# A helical minibinder against a HigB family toxin

A phenylalanine sits on a strand of the target, a type II toxin-antitoxin system HigB family toxin from a Phycisphaerae bacterium, in a site bordered by arginines. A 78-residue minibinder laid two helices across this site. All structures and binding effects here were computed rather than measured, and may be mistaken.

Target: MNVISRKKLKAFYDATSERRRHAKAFEDWFKLCRKARWQTFQDVKALFGQTDTARDTATRRTATIFDIGGNKYRIVTLIDYLRQTVFITHVMDHAEYDRQKWKKEI

Starting binder: QKKKKKAEEEEEEEEERAWELLEEELEKIFEQEEKKARKMGIKITYTELIDIFFRNLDEILEEVEKAIKERRERKQKQ

Here is the predicted structure of the unmutated complex.
């Protein structure tokens, strides 16, 4: 699928030495998404078993949330299955994700 | 027989480069629209940005097709 944008991933994981230790995990996630042809959330969860969804946003789109680094980080996305595009909206540590500020921005 | 196989590999490489160019242009346009909204102080959601992005898709694809064509023309001159 098209993944927009790798720059947002790199900006996050390059920001600290601790995050940079997980660079391979973020890049592997990106590569798998690029190769994927997901038709539904079931296809996503079959590949990424810890993936979750959120529908309590103020919009018509369901957010799809991926775990990176054994629950350390969250990638929040909006996925357009028809157009085969993954939009990365937020990359956060778990604490920031739990504050739910990102839900107002979806 | 060998020429056909090499031509197919070159075509695959051209398609991969064209795909990379498409992604670069889409990322650039999406970031520009997000930056514009922030500068204007407008509260815009990612859903709204995505809708704007897809509404302009024909114009985006035209820009990408131009860039791919120019890239191929340079390669042919080499």
């Amino acid at each position: 699928m098209n993944v927009i944008s790798r720059k947002k991933l790199k900006a996050f994981y390059d920001a600290t030495s601790e995050r940079r230790r997980h660079a391979k995990a973020f890049e592997d996630w990106f590569k798998l998404c690029r190769k994927a042809r997901w038709q539904t959330f079931q296809d996503v969860k079959a590949l990424f078993g810890q993936t979750d969804t959120a529908r309590d946003t103020a919009t018509r789109r369901t957010a799809t949330i991926f775990d990176i680094g054994g629950n350390k980080y969250r990638i929040v996305t909006l996925i357009d299955y028809l157009r085969q595009t993954v939009f990365i909206t937020h990359v956060m540590d778990h604490a920031e994700y739990d504050r739910q500020k990102w839900k107002k921005e979806i | 027989q060998k020429k056909k196989k090499k031509a197919e590999e070159e075509e695959e490489e051209e398609e991969e480069r064209a795909w990379e160019l498409l992604e670069e242009e889409l990322e650039k346009i999406f970031e520009q629209e997000e930056k514009k909204a922030r500068k204007m102080g407008i509260k815009i959601t990612y859903t709204e940005l995505i809708d704007i992005f897809f509404r302009n898709l024909d114009e985006i694809l035209e820009e990408v097709e131009k860039a791919i064509k120019e890239r191929r023309e340079r390669k042919q001159k080499q």

Each design was compared with the template, the best binder up to that point, which at first was the starting binder.

## 1. Positions 22, 31 and 47

The binder received glutamine in place of Leu22, aspartate in place of Glu31 and leucine in place of Thr47, which together were predicted to strengthen the interaction. On the first helix, Gln22 newly reached target Asn2, and Asp31 kept the salt bridge to target Lys7. On the second, Thr47 had hydrogen-bonded to target Thr59, whereas Leu47 lay against target Thr89, Glu105 and Ile106. Nonpolar packing may have helped, but no single mutation could be credited. This design became the template.

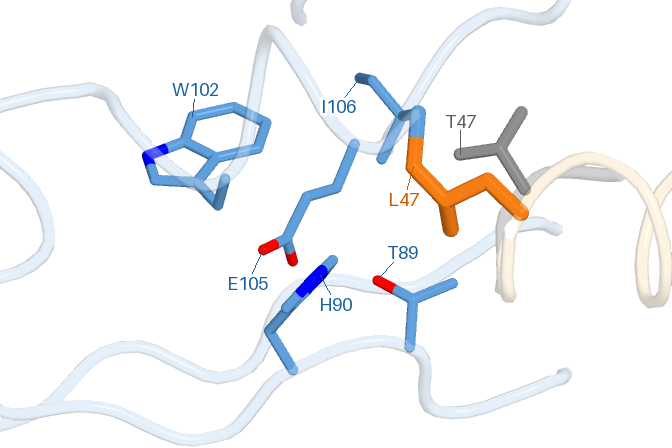
Leucine (orange) in place of Thr47 (gray, overlaid on the new pose), with target Thr89, Glu105 and Ile106 in blue. The close-ups each come from a single predicted structure, whose polar contacts are dashed; the discussion ignores those that don't recur across predictions.

## 2. Position 46

Introducing alanine in place of Tyr46 sharply lowered the predicted affinity. The tyrosine, on the second helix, had hydrogen-bonded to target Lys8 and rested on target Thr89. A methyl group offers neither that reach nor a hydroxyl, which may be why the binder could no longer be placed reliably.

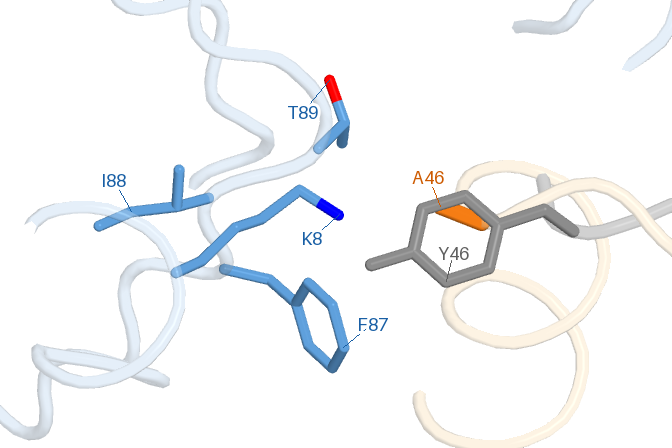
Alanine in place of Tyr46, overlaid on the earlier pose near target Lys8 and Thr89.

## 3. Position 19

Relative to the template, glutamine in place of Trp19 made the modelled interaction stronger. The tryptophan had leaned from the first helix onto target Met1 and Asn2. Glutamine hydrogen-bonded to the backbone of target Met1 and Arg34, suggesting that a flexible amide suited this polar edge better than a bulky ring. The mutation was carried forward.

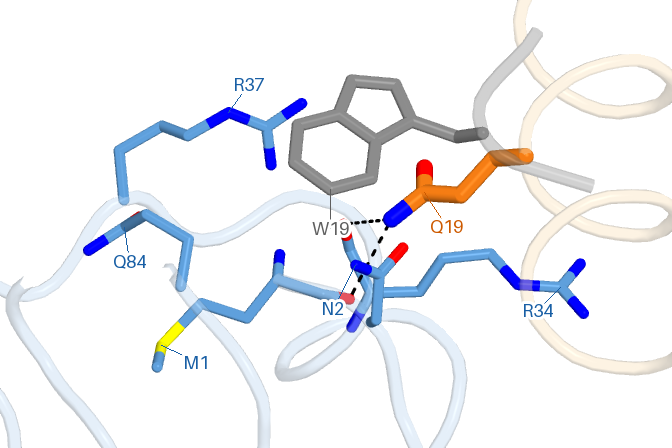
Glutamine in place of Trp19, near target Met1, Asn2 and Arg34.

## 4. Position 50

With serine in place of Ile50, the prediction was greatly reduced binding. From the second helix, isoleucine had covered target Leu78, Phe87 and Thr89, while serine made no lasting contact. A small polar group probably left this largely hydrophobic patch unfilled.

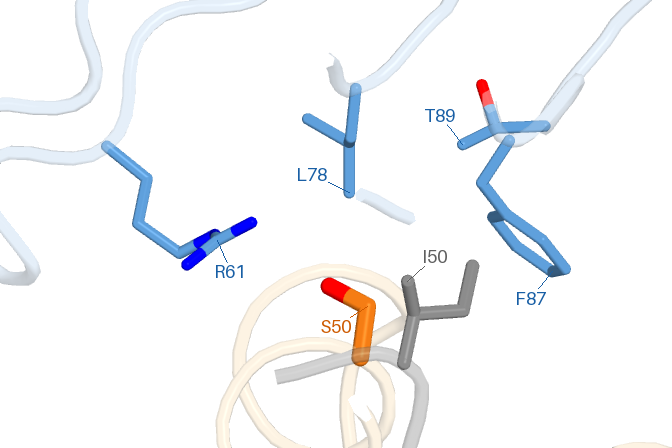
Serine in place of Ile50, facing target Leu78, Phe87 and Thr89.

## 5. Position 47

Once tyrosine stood in place of Leu47, the predicted interaction was roughly preserved. The ring gave up leucine's contact with target Thr89, kept Ile106 and added Ala58, Thr59 and Glu105. There seemed to be room for bulk but no reward for it, and the template kept leucine.

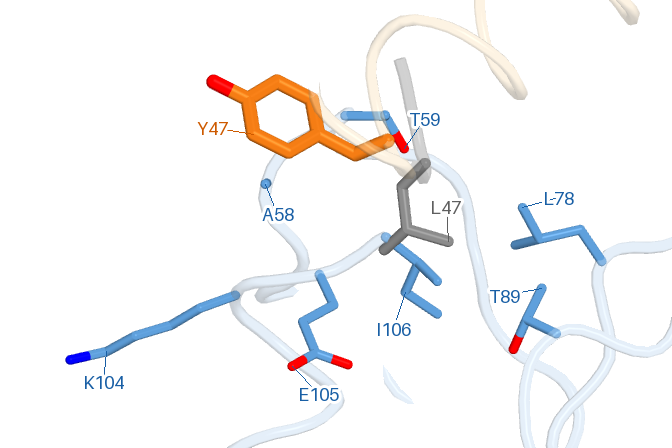
Tyrosine in place of Leu47, among target Ala58, Thr59, Glu105 and Ile106.

## 6. Positions 30, 46 and 54

The computed effect of tyrosine in place of Phe30, isoleucine in place of Tyr46 and methionine in place of Phe54 was strongly negative. Residue 30 shifted from target Phe87 to Ile4. Ile46 only grazed target Lys8 and Thr89, without the hydrogen bond. Met54 kept target Phe87 but lost Arg61 and Leu78. Any of these changes could have contributed, and none was retained.

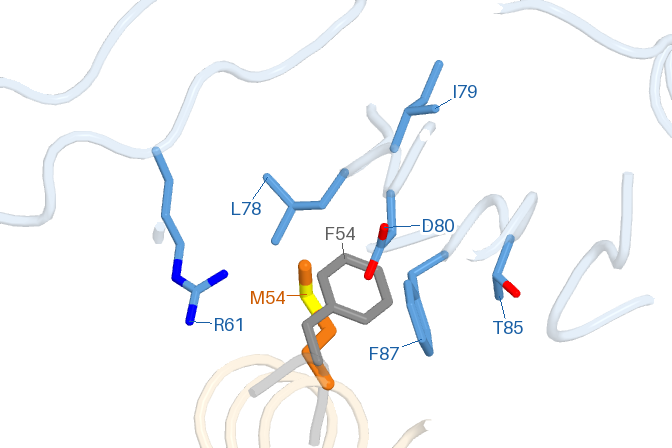
Methionine in place of Phe54, near target Arg61, Leu78 and Phe87.

## 7. Positions 23, 46 and 65

Threonine in place of Glu23, proline in place of Tyr46 and arginine in place of Glu65 were together predicted to weaken the interaction severely. No dependable binding arrangement emerged. Glu23 had hydrogen-bonded to the backbone of target Val3 and paired with target Arg34, whereas Glu65 had made no regular contact. Given the alanine result, losing Tyr46 may have been enough.

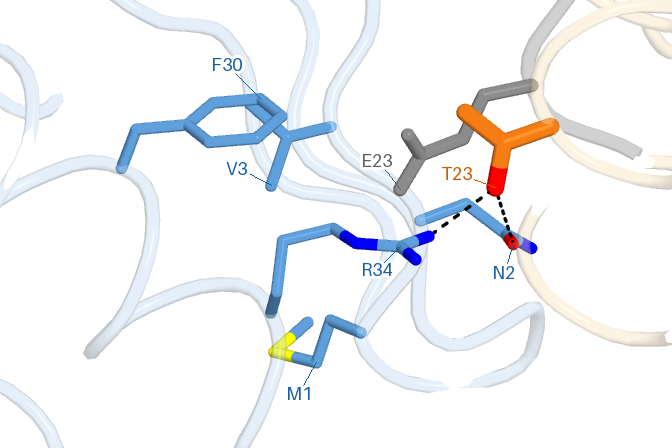
Threonine in place of Glu23, with target Asn2, Val3 and Arg34.

## 8. Positions 47, 54 and 61

Introducing tyrosine in place of Leu47, leucine in place of Phe54 and phenylalanine in place of Leu61 cut the expected affinity steeply. On the second helix, Tyr47 met target Glu105 and Ile106, Leu54 kept target Arg61, Leu78 and Phe87, and Phe61 settled against target Arg83. These contacts hardly explained the decline. Since Tyr47 alone had been neutral, suspicion fell on the other mutations or the combination.

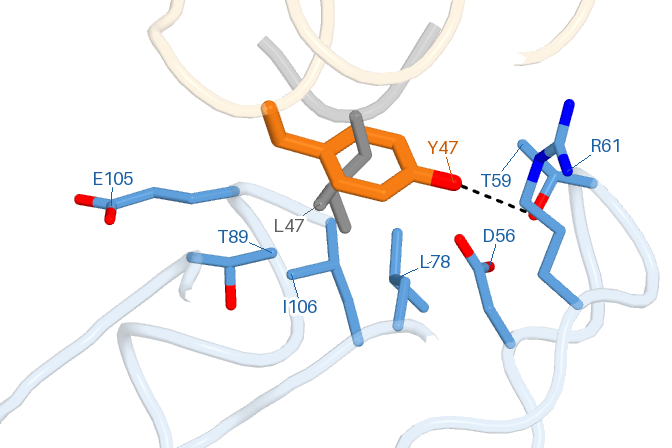
Tyrosine in place of Leu47, near target Thr89, Glu105 and Ile106.

## 9. Positions 26, 27 and 58

Compared with the template, lysine in place of Leu26, valine in place of Glu27 and asparagine in place of Asp58 made the predicted interaction much weaker. Lys26 scarcely reached target Asn2 and Ile4, where leucine had nestled. Val27 could not supply the hydrogen bond to target Ser5, and uncharged Asn58 lost the salt bridge to target Arg83. The cost could not be divided among them.

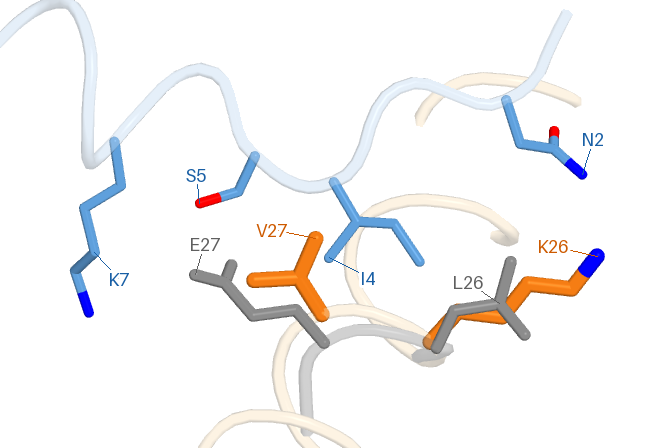
Lysine in place of Leu26 and valine in place of Glu27, along target Asn2, Ile4 and Ser5.

## 10. Position 57

For tyrosine in place of Leu57, the forecast was a large loss of binding. Leucine had fitted from the second helix against target Asp80, Arg83 and Thr85. Tyrosine touched only Arg83, perhaps because its rigid ring was too large for the space.

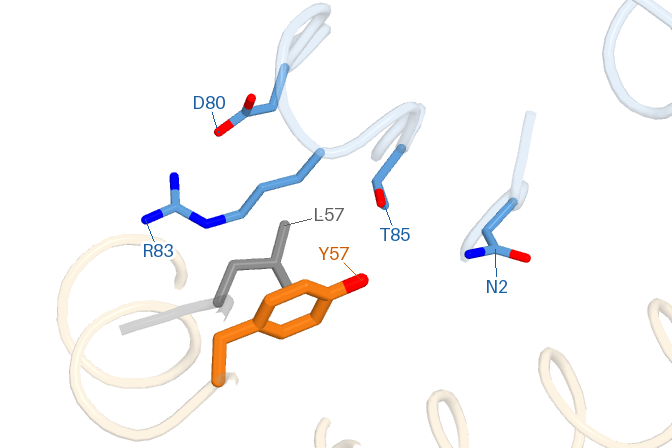
Tyrosine in place of Leu57, beside target Asp80, Arg83 and Thr85.

## 11. Position 30

Once valine was put in place of Phe30, the modelled interaction was badly undermined. Both side chains reached target Phe87 from the first helix, so the contacts gave little explanation. Valine may have covered less surface, or supported the helix less well.

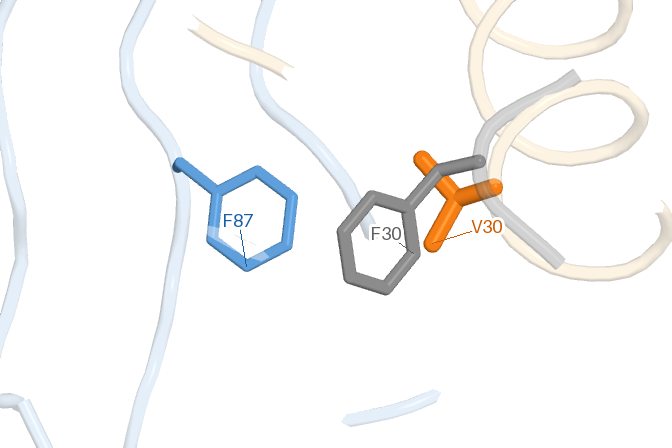
Valine in place of Phe30, opposite target Phe87.

## 12. Position 47

The predicted effect of valine in place of Leu47 was about neutral. Valine lost target Thr89 but kept Ile106 and picked up Thr59 and Glu105. The position evidently tolerated several shapes, and leucine stayed in the template.

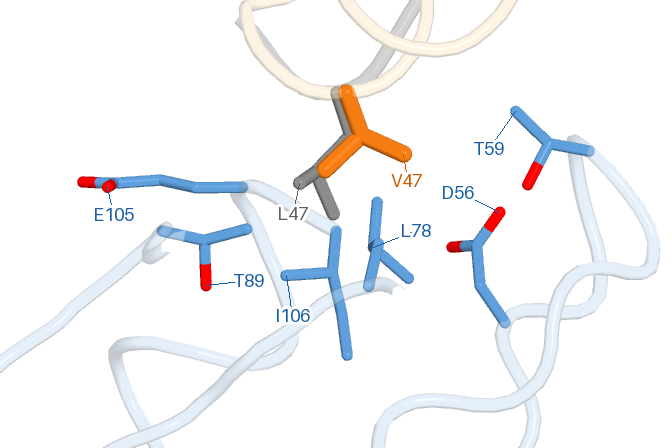
Valine in place of Leu47, near target Thr59, Glu105 and Ile106.

## 13. Position 50

Alanine in place of Ile50 was predicted to weaken the interaction, though less than serine had. It still touched target Phe87 but fell short of Leu78 and Thr89. The two results suggested that both size and nonpolar character mattered here.

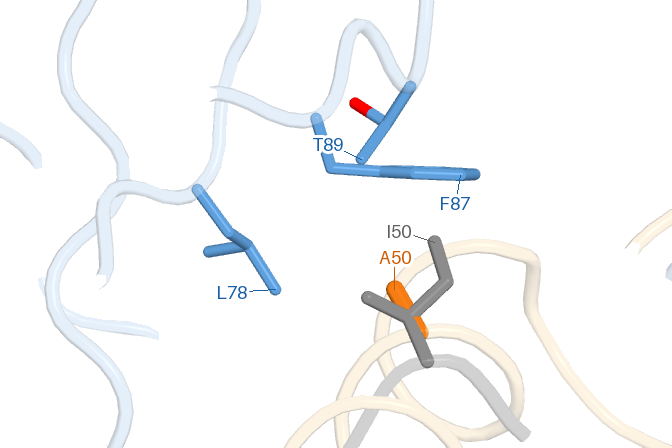
Alanine in place of Ile50, facing target Leu78, Phe87 and Thr89.

## 14. Position 57

Introducing glutamate in place of Leu57 greatly lowered the computed affinity, and the binder's placement became uncertain. Target Arg83 offered a possible partner, but the carboxylate would also have approached target Asp80. Together with the tyrosine result, this pointed to a preference for a compact nonpolar side chain.

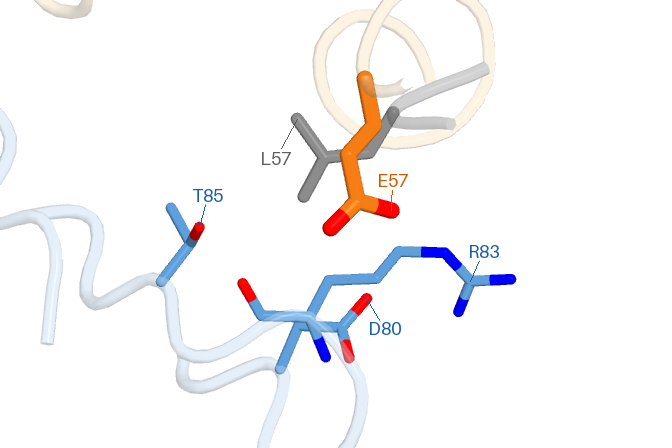
Glutamate in place of Leu57, overlaid on the earlier pose near target Asp80, Arg83 and Thr85.

## 15. Position 30

Relative to the template, tyrosine in place of Phe30 made the predicted interaction weaker. The ring kept target Phe87 and added Ile4, although binder Leu57 lost target Thr85. Keeping a ring cost less than valine had, but the hydroxyl may have been unwelcome among nonpolar neighbors.

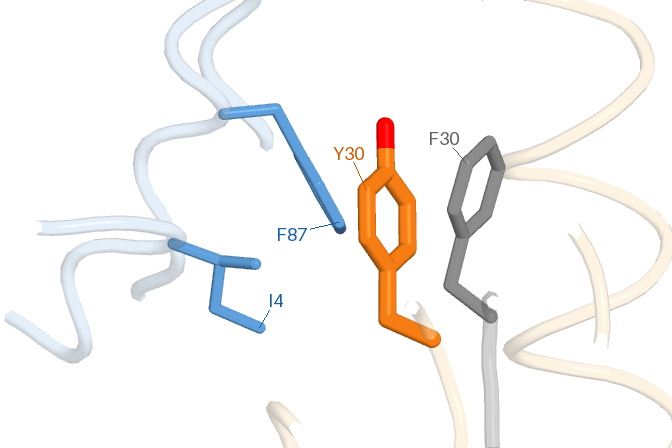
Tyrosine in place of Phe30, with target Ile4 and Phe87.

## 16. Position 23

With glutamine in place of Glu23, the prediction was enhanced binding. Glutamine kept the hydrogen bond to the backbone of target Val3 and lay against target Arg34, whose salt bridge passed to binder Glu20. Binder Gln22 also gained a hydrogen bond to target Asn2, while Gln19 lost its bond to target Met1. An amide can both donate and accept hydrogen bonds, which may have suited the target's strand. This design became the template.

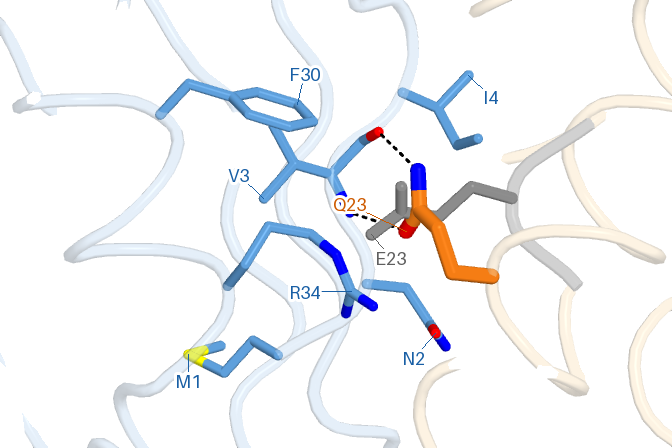
Glutamine in place of Glu23, near target Asn2, Val3 and Arg34.

## What the target asked of a binder

Design 16 was the best overall, predicted to bind far better than the starting binder through a confidently modelled interface. It carried Gln19, Gln22, Gln23, Asp31 and Leu47.

Final binder: QKKKKKAEEEEEEEEERAQELQQEELEKIFDQEEKKARKMGIKITYLELIDIFFRNLDEILEEVEKAIKERRERKQKQ

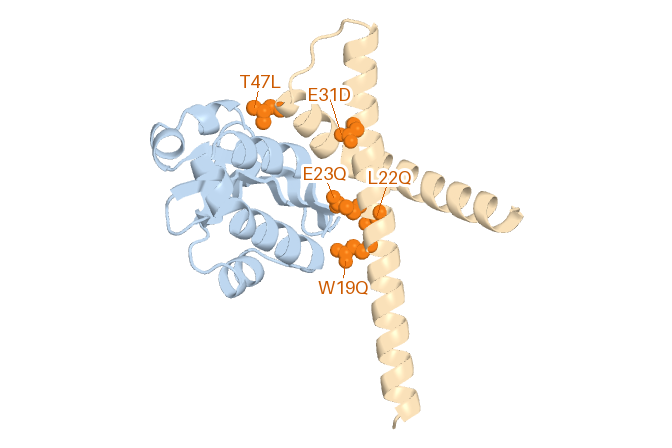
The final complex, with the target pale blue, the binder pale orange and the mutated side chains as orange spheres.

The predictions favored a hydrophobic center around target Ile4, Leu78 and Phe87, with phenylalanine at binder position 30, isoleucine at 50 and leucine at 57. Binder Leu26, Phe53 and Phe54 completed this surface but were not tested individually. Every design lacking binder Tyr46 fared far worse, and in the final model it hydrogen-bonded to the backbone of target Ser5 and Ile88. Position 47 accepted leucine, valine or tyrosine.

At the edge, the predictions favored glutamine at binder positions 19 and 23, while binder Glu15, Glu20, Asp51 and Asp58 paired with target Arg37, Arg34, Arg61 and Arg83, respectively. They argued against replacing Tyr46, shrinking residue 30 or 50, adding a hydroxyl at 30, and placing a large ring or negative charge at 57.